A phenylalanine set among leucines and alanines marked the middle of the site on the target, a helix-turn-helix transcriptional regulator from Actinomycetes. A 65-residue minibinder laid two helices across this surface. The structures and effects described here were predictions from a structural model, plausible but not verified by experiment.

Target sequence: MAMPSQSTPTDGAGTGTPLTEEPLEVTRADALAPMFKALGDPVRLRLLSMIASARGGEACVNELTGEFHLSGPTISHHLKVLRQAGLVDSDRRGTWVYYRLIPAALGVMSALLDAGTFLSGG

Starting binder: MSEKEFIKELKSIVKSLQKFFEKNKLSDGAMKKLLEAAEAFKKALKSLEKEVKRRAGDDDDDDDG

The predicted pose of the binder on its target:
């Protein structure tokens, strides 16, 4: 039961939940920060560019590693960071792992940044 | 899409980031984390753009016809 784990350490002062919600801009910042943090590395951004521009819209880890002067484990770590941030998805096909850009990812970032424009401001 | 098109999309996101920070001057920790990540992203984008231009611009394959 997750609710009993909520901390209410006030000794007898017993204030309920806050009457106000977090500001929307704080919520958006919390959603955006991991995405930009994942993009905030030159290797990861190049990886994402390669994936986005790959023929067929996806790239195998071996192909990505071959285009860098970095180890396979290093590339795999960066790809995991991108995946955990919601920027790419992976698909295992036997011994091969393929990565592709999540099509809506950039749009989600733009929408969170431009909230209030309803995507109508082209 | 091409790498040039991808960079164009990222530049559009940078514009949206700038507007977001102009509208949302917060001292909250979430905004600070986002600002730090955005600075790193802008640096990485400049590096990517430079790399892509280097590969494309050094081709000595200009048609003068």
């Amino acid at each position: 039961m997750a609710m009993p784990s909520q901390s209410t350490p006030t000794d007898g002062a017993g204030t309920g939940t806050p009457l106000t919600e977090e500001p929307l801009e704080v919520t958006r910042a919390d959603a955006l920060a991991p995405m930009f943090k994942a993009l905030g590395d030159p290797v990861r951004l190049r990886l994402l560019s390669m994936i986005a521009s790959a023929r067929g819209g996806e790239a195998c880890v071996n192909e990505l590693t071959g285009e860098f002067h970095l180890s396979g484990p290093t590339i795999s770590h960066h790809l995991k960071v991108l995946r955990q941030a919601g920027l790419v998805d992976s698909d295992r096909r036997g011994t091969w792992v393929y990565y592709r850009l999540i099509p809506a990812a950039l749009g989600v970032m733009s929408a969170l940044l431009d909230a209030g424009t309803f995507l109508s401001g082209g | 899409m091409s790498e040039k098109e991808f960079i164009k999309e990222l530049k559009s996101i940078v514009k949206s980031l700038q507007k977001f920070f102009e509208k949302n001057k917060l001292s909250d920790g979430a905004m600070k984390k986002l600002l730090e990540a955005a600075e790193a992203f802008k640096k990485a984008l400049k590096s990517l753009e430079k790399e892509v231009k280097r590969r494309a611009g050094d081709d000595d394959d200009d048609d003068d016809g």

Each mutant was compared with the parent sequence, meaning the best design so far. The first had alanine in place of binder Leu10, which had rested against target Leu45. As a result, predicted affinity fell. Alanine made no lasting contact, and although binder Phe6 now reached that leucine, it apparently could not replace the missing hydrocarbon.

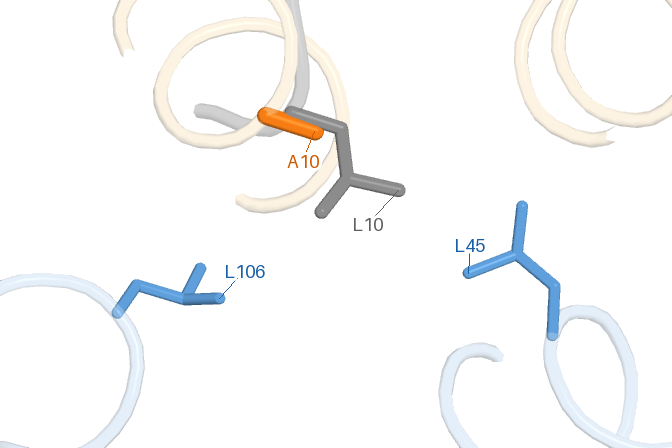
Alanine (orange) in place of binder Leu10 (gray), with target Leu45 and Leu106 (blue). Each close-up shows one of several predicted models, with close polar atoms joined by dashes; the text goes by what most predictions agree on, which may be fewer bonds.

Lysine in place of binder Leu17, which had lain against target Phe36 and Leu113, greatly weakened predicted binding. The mutant could not be positioned reliably on the target. The likely cause was the cost of burying a charge between nonpolar side chains.

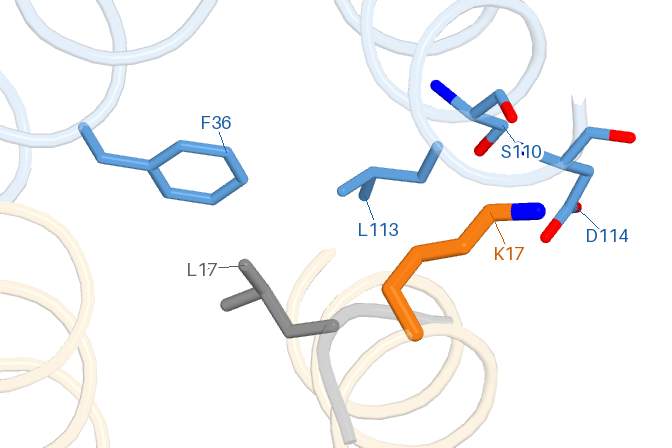
Lysine in place of binder Leu17, overlaid on the parent's pose near target Phe36 and Leu113.

The next mutant carried lysine in place of Leu26, a binder loop residue with no steady partner on the target. The computed result was parity with the parent sequence. Lysine found no partner either, and its charge presumably stayed in water.

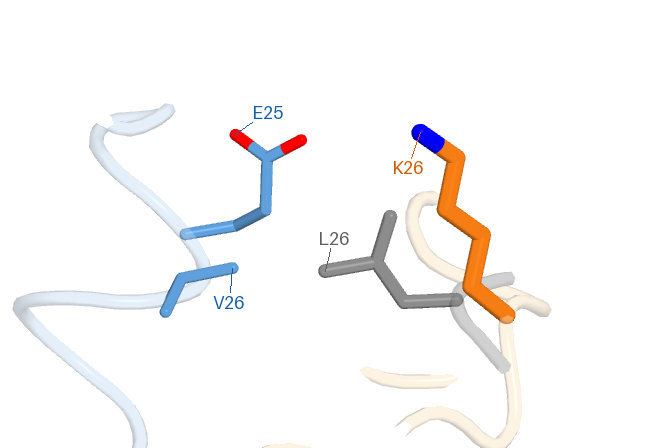
Lysine in place of binder Leu26, with target Glu25 and Val26.

Tyrosine was put in place of binder Phe6, whose ring had sat among target Leu48, Ser49, Ala52 and Leu106. The effect on modelled binding was a large reduction. Tyrosine kept those neighbours and added target Leu101, so the contacts alone did not explain the loss. Its hydroxyl may have been crowded or deprived of water.

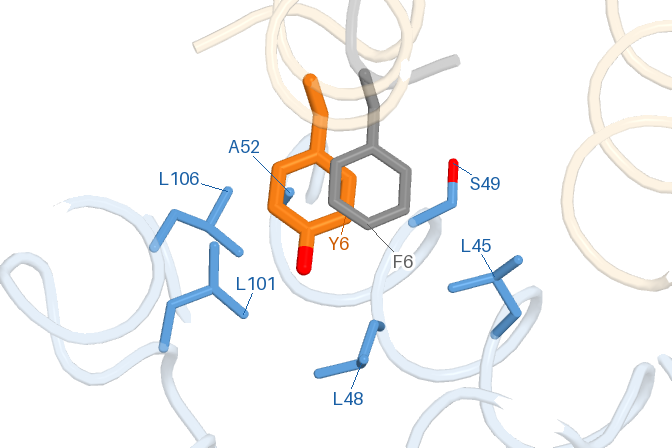
Tyrosine in place of binder Phe6, among target Leu48, Ser49, Ala52, Leu101 and Leu106.

The binder was then given leucine in place of Phe41, which had met target Phe36, Leu39 and Leu45. Severe impairment of predicted binding followed. Leucine reached the same residues, but binder Ala44 lost touch with target Gly40 and Asp41, and new contacts from the first helix did not compensate. The larger ring probably filled this space better and helped seat the second helix.

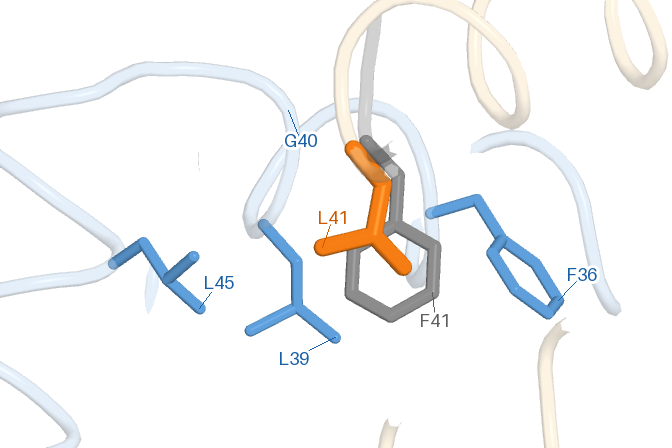
Leucine in place of binder Phe41, with target Phe36, Leu39, Gly40 and Leu45.

Phenylalanine in place of binder Leu45, which had touched the target's own Leu45, produced predicted binding equivalent to that of the parent sequence. The ring only grazed that leucine. Binder Glu9 and Ile13 gained contacts while Glu3 lost its hydrogen bond to target Ser49, perhaps an even exchange.

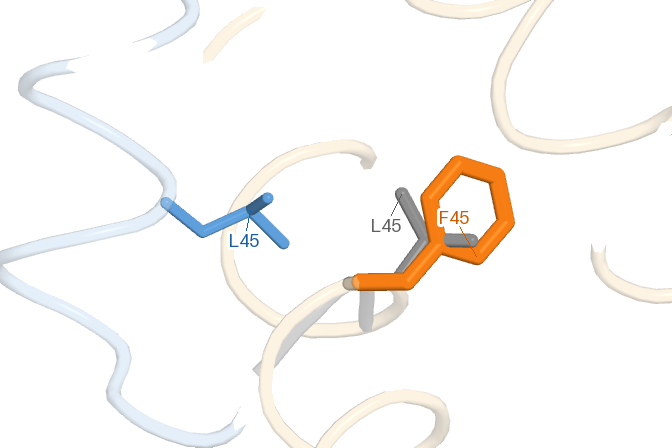
Phenylalanine in place of binder Leu45, beside target Leu45.

With arginine in place of binder Lys33, which had only brushed target Ala33, predicted affinity was neither gained nor lost. Arginine formed a salt bridge with target Asp30, but such a pair at the edge of an interface may barely repay the water it displaces.

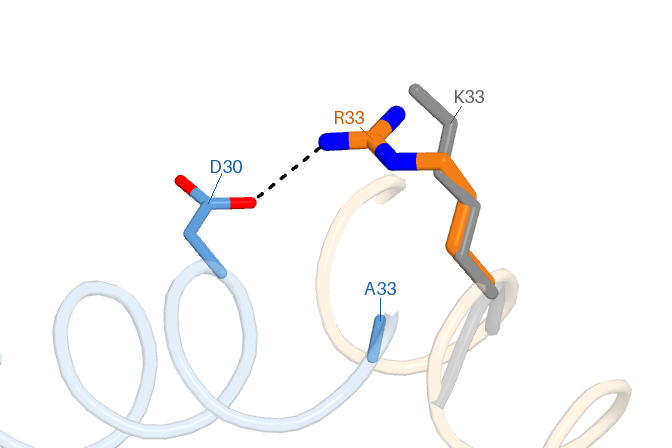
Arginine in place of binder Lys33, with target Asp30 and Ala33.

Asparagine in place of binder Ser47, a marginal neighbour of target Pro42, left modelled binding much as it was. Asparagine also scarcely reached the proline, suggesting that either small polar residue served here.

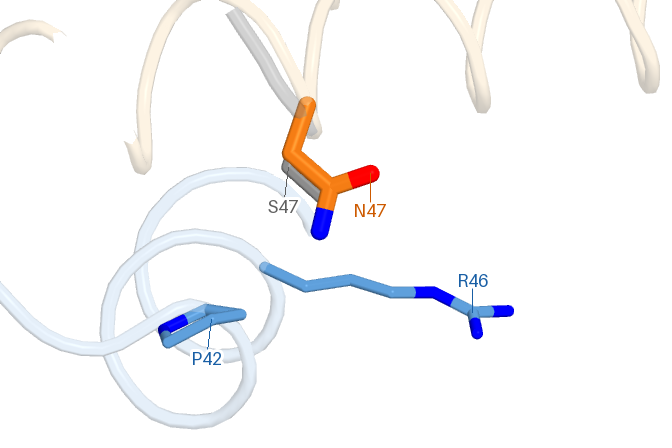
Asparagine in place of binder Ser47, near target Pro42 and Arg46.

One mutant combined aspartate in place of Glu3, valine in place of Ile13, glutamate in place of Ala40 and valine in place of Leu48. On the target, these binder residues had touched, respectively, Ser49; Phe36 and Leu106; Gly40; and Leu45, Arg46 and Ser49. The result was a large predicted loss relative to the parent sequence. Asp3 added a hydrogen bond to target Ser53 and Glu40 stayed against the glycine, but Val13 lost target Leu106 and Val48 traded target Ser49 for Pro42. The shorter valines plausibly loosened the packing, though no mutation was isolated.

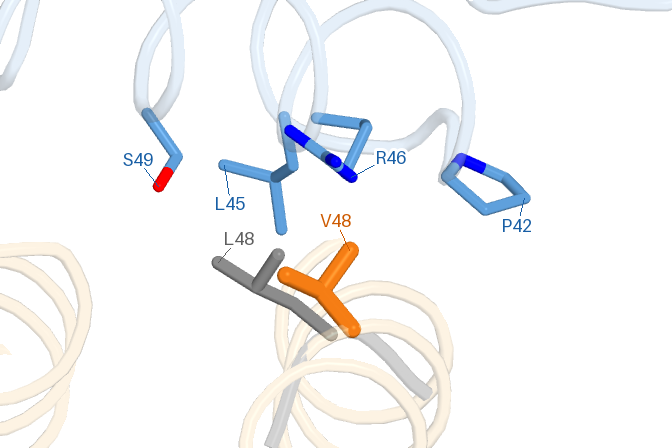
Valine in place of binder Leu48, with target Pro42, Leu45, Arg46 and Ser49.

Another carried serine in place of binder Phe6, methionine in place of Leu17, threonine in place of Ala44 and valine in place of Leu45. The old residues had covered much of the nonpolar surface, with Ala44 close against target Gly40, Asp41, Pro42 and Leu45. The computed effect was a steep reduction in binding. No dependable arrangement of the complex emerged, so lost hydrophobic bulk and crowding by threonine remained only possible causes.

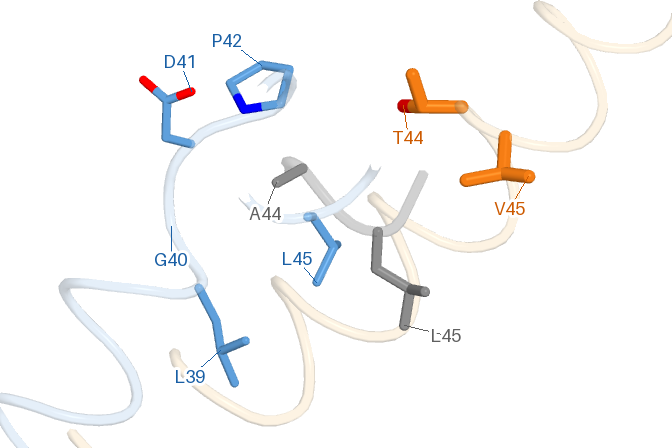
Threonine and valine in place of binder Ala44 and Leu45, overlaid on the parent's pose near target Gly40, Pro42 and Leu45.

The parent sequence, still the starting design, next received serine in place of Asp28, a loop residue lying against target Val26. Predicted binding was enhanced, and the mutation was carried forward. Serine hardly touched the valine, while binder Glu9 met target Leu106, as it had in some neutral mutants. Removing a negative charge near target Glu25 and Asp30 may have mattered more than any contact.

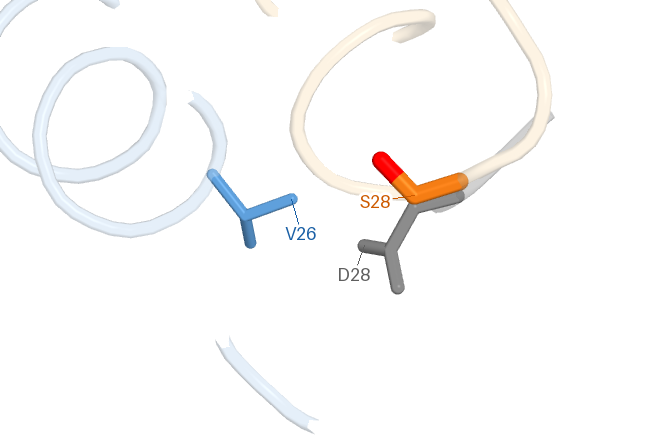
Serine in place of binder Asp28, beside target Val26.

Isoleucine in place of binder Leu34, which had spanned target Ala29, Leu32, Ala33 and Phe36, produced looser modelled binding than the new parent sequence. Isoleucine retained only Ala29 and Leu32, and binder Asn24 parted from target Glu25. Since the two side chains are isomers, branching nearer the backbone was the likely handicap.

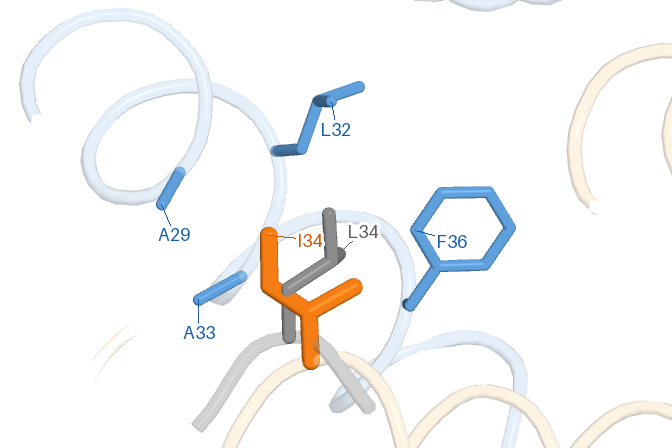
Isoleucine in place of binder Leu34, with target Ala29, Leu32, Ala33 and Phe36.

The following mutant had alanine in place of binder Met1, glycine in place of Ala37, asparagine in place of Leu48 and phenylalanine in place of Glu51. Met1 and Glu51 had made glancing contacts, whereas Ala37 had met target Phe36 and Lys37, and the leucine target Leu45, Arg46 and Ser49. As a result of these mutations, much predicted affinity was lost. Ala1 and Gly37 only skimmed the surface, and Asn48 kept just target Arg46, which Phe51 also reached. Thinner packing at positions 37 and 48, or a helix loosened by glycine, could have contributed.

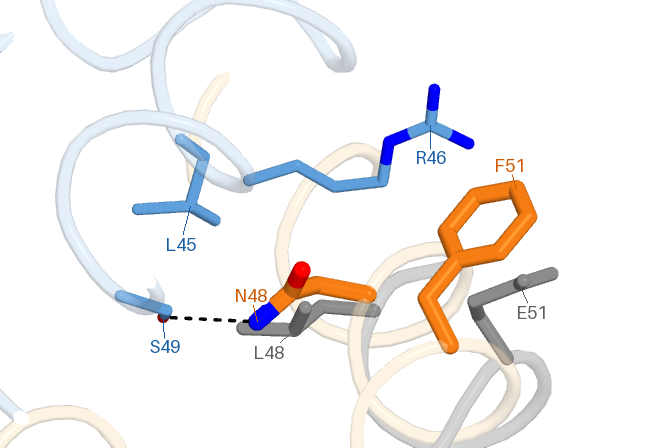
Asparagine and phenylalanine in place of binder Leu48 and Glu51, with target Leu45, Arg46 and Ser49.

Aspartate in place of binder Glu51, which had lain just within reach of target Arg46, left expected binding essentially unchanged. The shorter acid kept both the charge and the faint contact, which probably accounted for the tie.

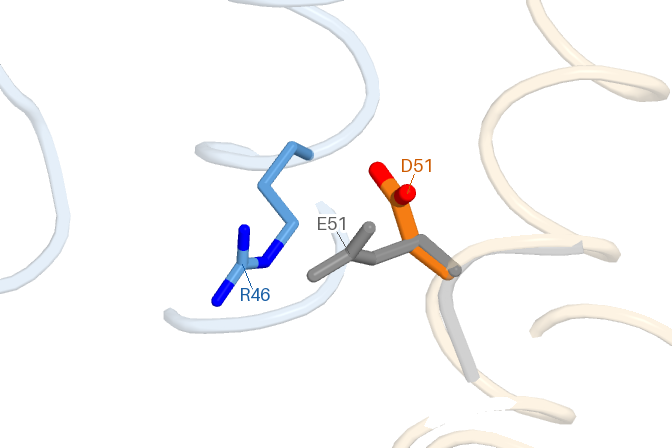
Aspartate in place of binder Glu51, near target Arg46.

Binding was next examined with glutamate in place of binder Lys23, which had no persistent contact with the target. The prediction was parity with the parent sequence. Glutamate was equally unengaged, so the reversed charge apparently lay too far out to matter.

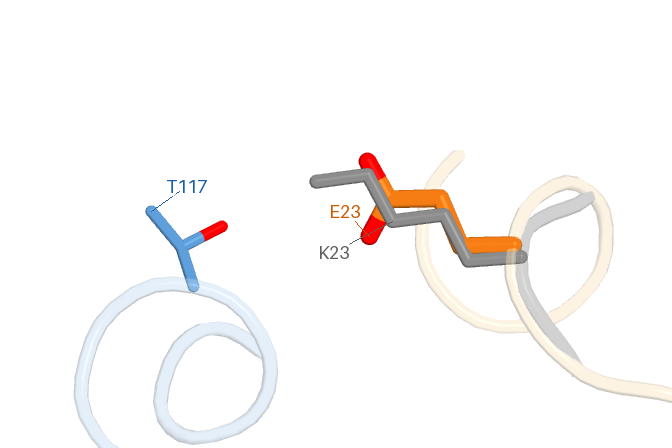
Glutamate in place of binder Lys23, with target Thr117.

A further mutant combined leucine in place of binder Ile13, lysine in place of Ser16, proline in place of Ala30 and phenylalanine in place of Leu48. The isoleucine had touched target Phe36 and Leu106, and the serine target Leu113 and Asp114. The alanine had grazed target Val26, Ala29 and Asp30, while the old leucine had covered target Leu45, Arg46 and Ser49. The effect on predicted binding was an improvement, and this mutant became the parent sequence.

Leu13 now lay against target Phe36, Met109 and Ser110. Lys16 kept target Leu113 as a neighbour, hydrogen-bonded to Ser110 and formed a salt bridge with Asp114. Pro30 settled on target Val26 and Asp30, and Phe48 retained its predecessor's partners. These gains seemingly outweighed contacts lost by binder Phe6, Leu10 and Ala40, but no single mutation could be credited.

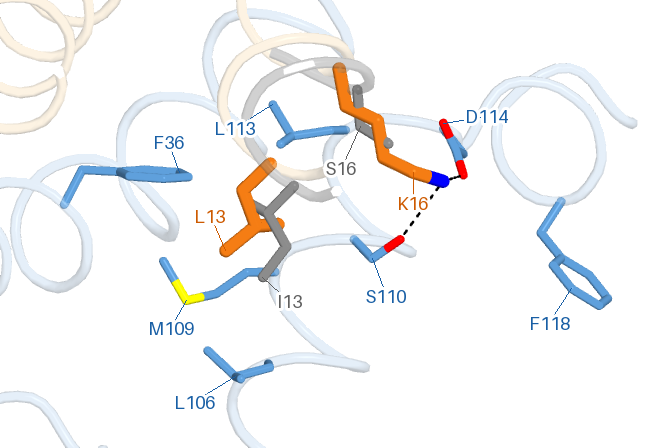
Leucine and lysine in place of binder Ile13 and Ser16, with target Phe36, Met109, Ser110, Leu113 and Asp114.

This binder was changed by valine in place of Leu13, glutamate in place of Lys16, leucine in place of Phe41 and isoleucine in place of Phe48. Phe41 had rested on target Phe36 and Leu39, and the others had made the contacts just described. Modelled binding was heavily impaired, and no trustworthy placement was found. Leucine at position 41 had already been damaging alone, and an acid facing target Asp114 probably added repulsion.

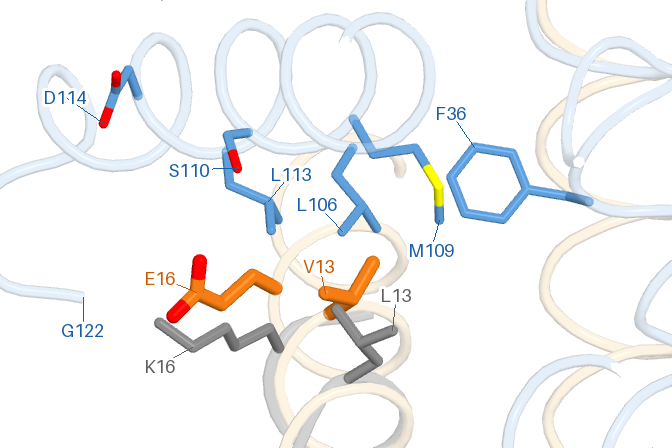
Valine and glutamate in place of binder Leu13 and Lys16, overlaid on the parent's pose near target Phe36, Ser110 and Asp114.

Next came leucine in place of binder Phe6, arginine in place of Lys33, isoleucine in place of Ser47 and glutamate in place of Lys50. Phe6 had touched target Leu48, Ser49 and Leu106, and Ser47 target Pro42, while the lysines had made little or no contact. Together the mutations produced computed binding equivalent to that of the parent sequence, which was retained. Leu6 lost target Leu106, Arg33 paired with target Asp30, Ile47 stayed on the proline and Glu50 remained free. The individual effects were presumably small or offsetting.

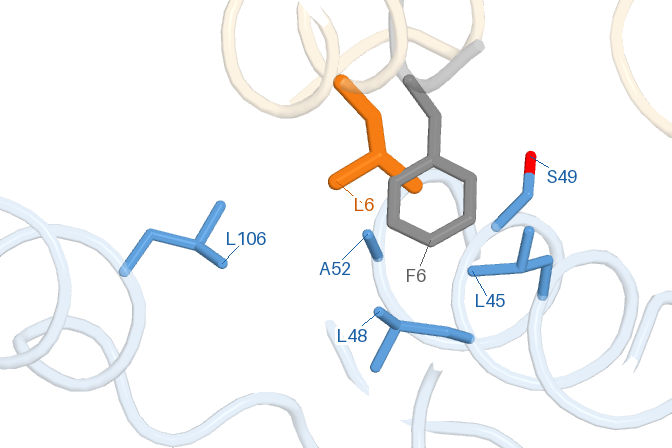
Leucine in place of binder Phe6 in the combined mutant, with target Leu48, Ser49 and Leu106.

Leucine in place of binder Phe6 was also tried alone, removing the ring from the same neighbours. Predicted affinity was neither gained nor lost. Leucine again held target Leu48 and Ser49 without reaching Leu106, and binder Met1 came against target Ala52. In this parent sequence, a sizeable nonpolar side chain seemed sufficient without an aromatic ring.

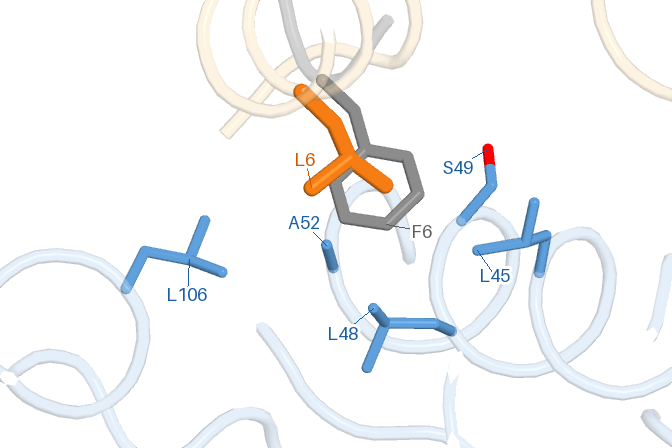
Leucine in place of binder Phe6 as a lone mutation, with target Leu48, Ser49, Ala52 and Leu106.

The best design overall differed from the start by Leu13, Lys16, Ser28, Pro30 and Phe48. It was predicted to bind better than the starting binder, through a confidently modelled interface.

Final binder: MSEKEFIKELKSLVKKLQKFFEKNKLSSGPMKKLLEAAEAFKKALKSFEKEVKRRAGDDDDDDDG

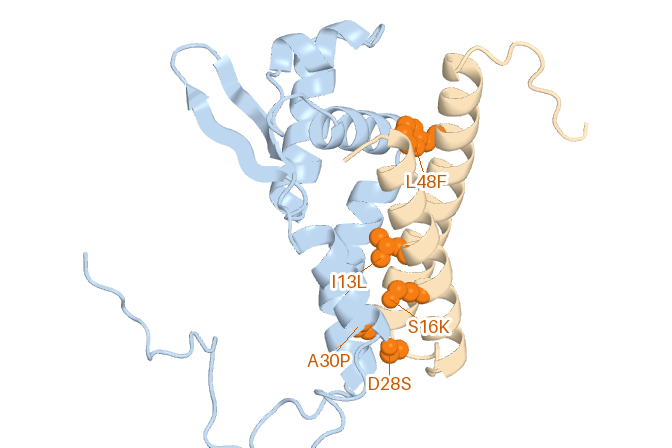
The final complex, with the target pale blue, the binder pale orange and side chains that differ from the start as orange spheres.

The predictions favored a closely fitted nonpolar core around target Phe36, with phenylalanine at binder position 41 and leucine at 17 and 34. Leucine at 10 outperformed alanine in the starting design, and position 6 accepted phenylalanine or leucine. Alanines at 37 and 44 lay close against the target, though they were varied only in combinations. Around this core, the predictions preferred serine to aspartate at 28 and favored, as a group, leucine at 13, proline at 30, phenylalanine at 48 and a lysine at 16 facing target Asp114.

The mutations tried at binder positions 23, 26, 33 and 47 made little predicted difference, even when a salt bridge formed. What the predictions argued against was a charge at 17, a tyrosine hydroxyl at 6, branching near the backbone at 34 and smaller side chains at 10 or 41.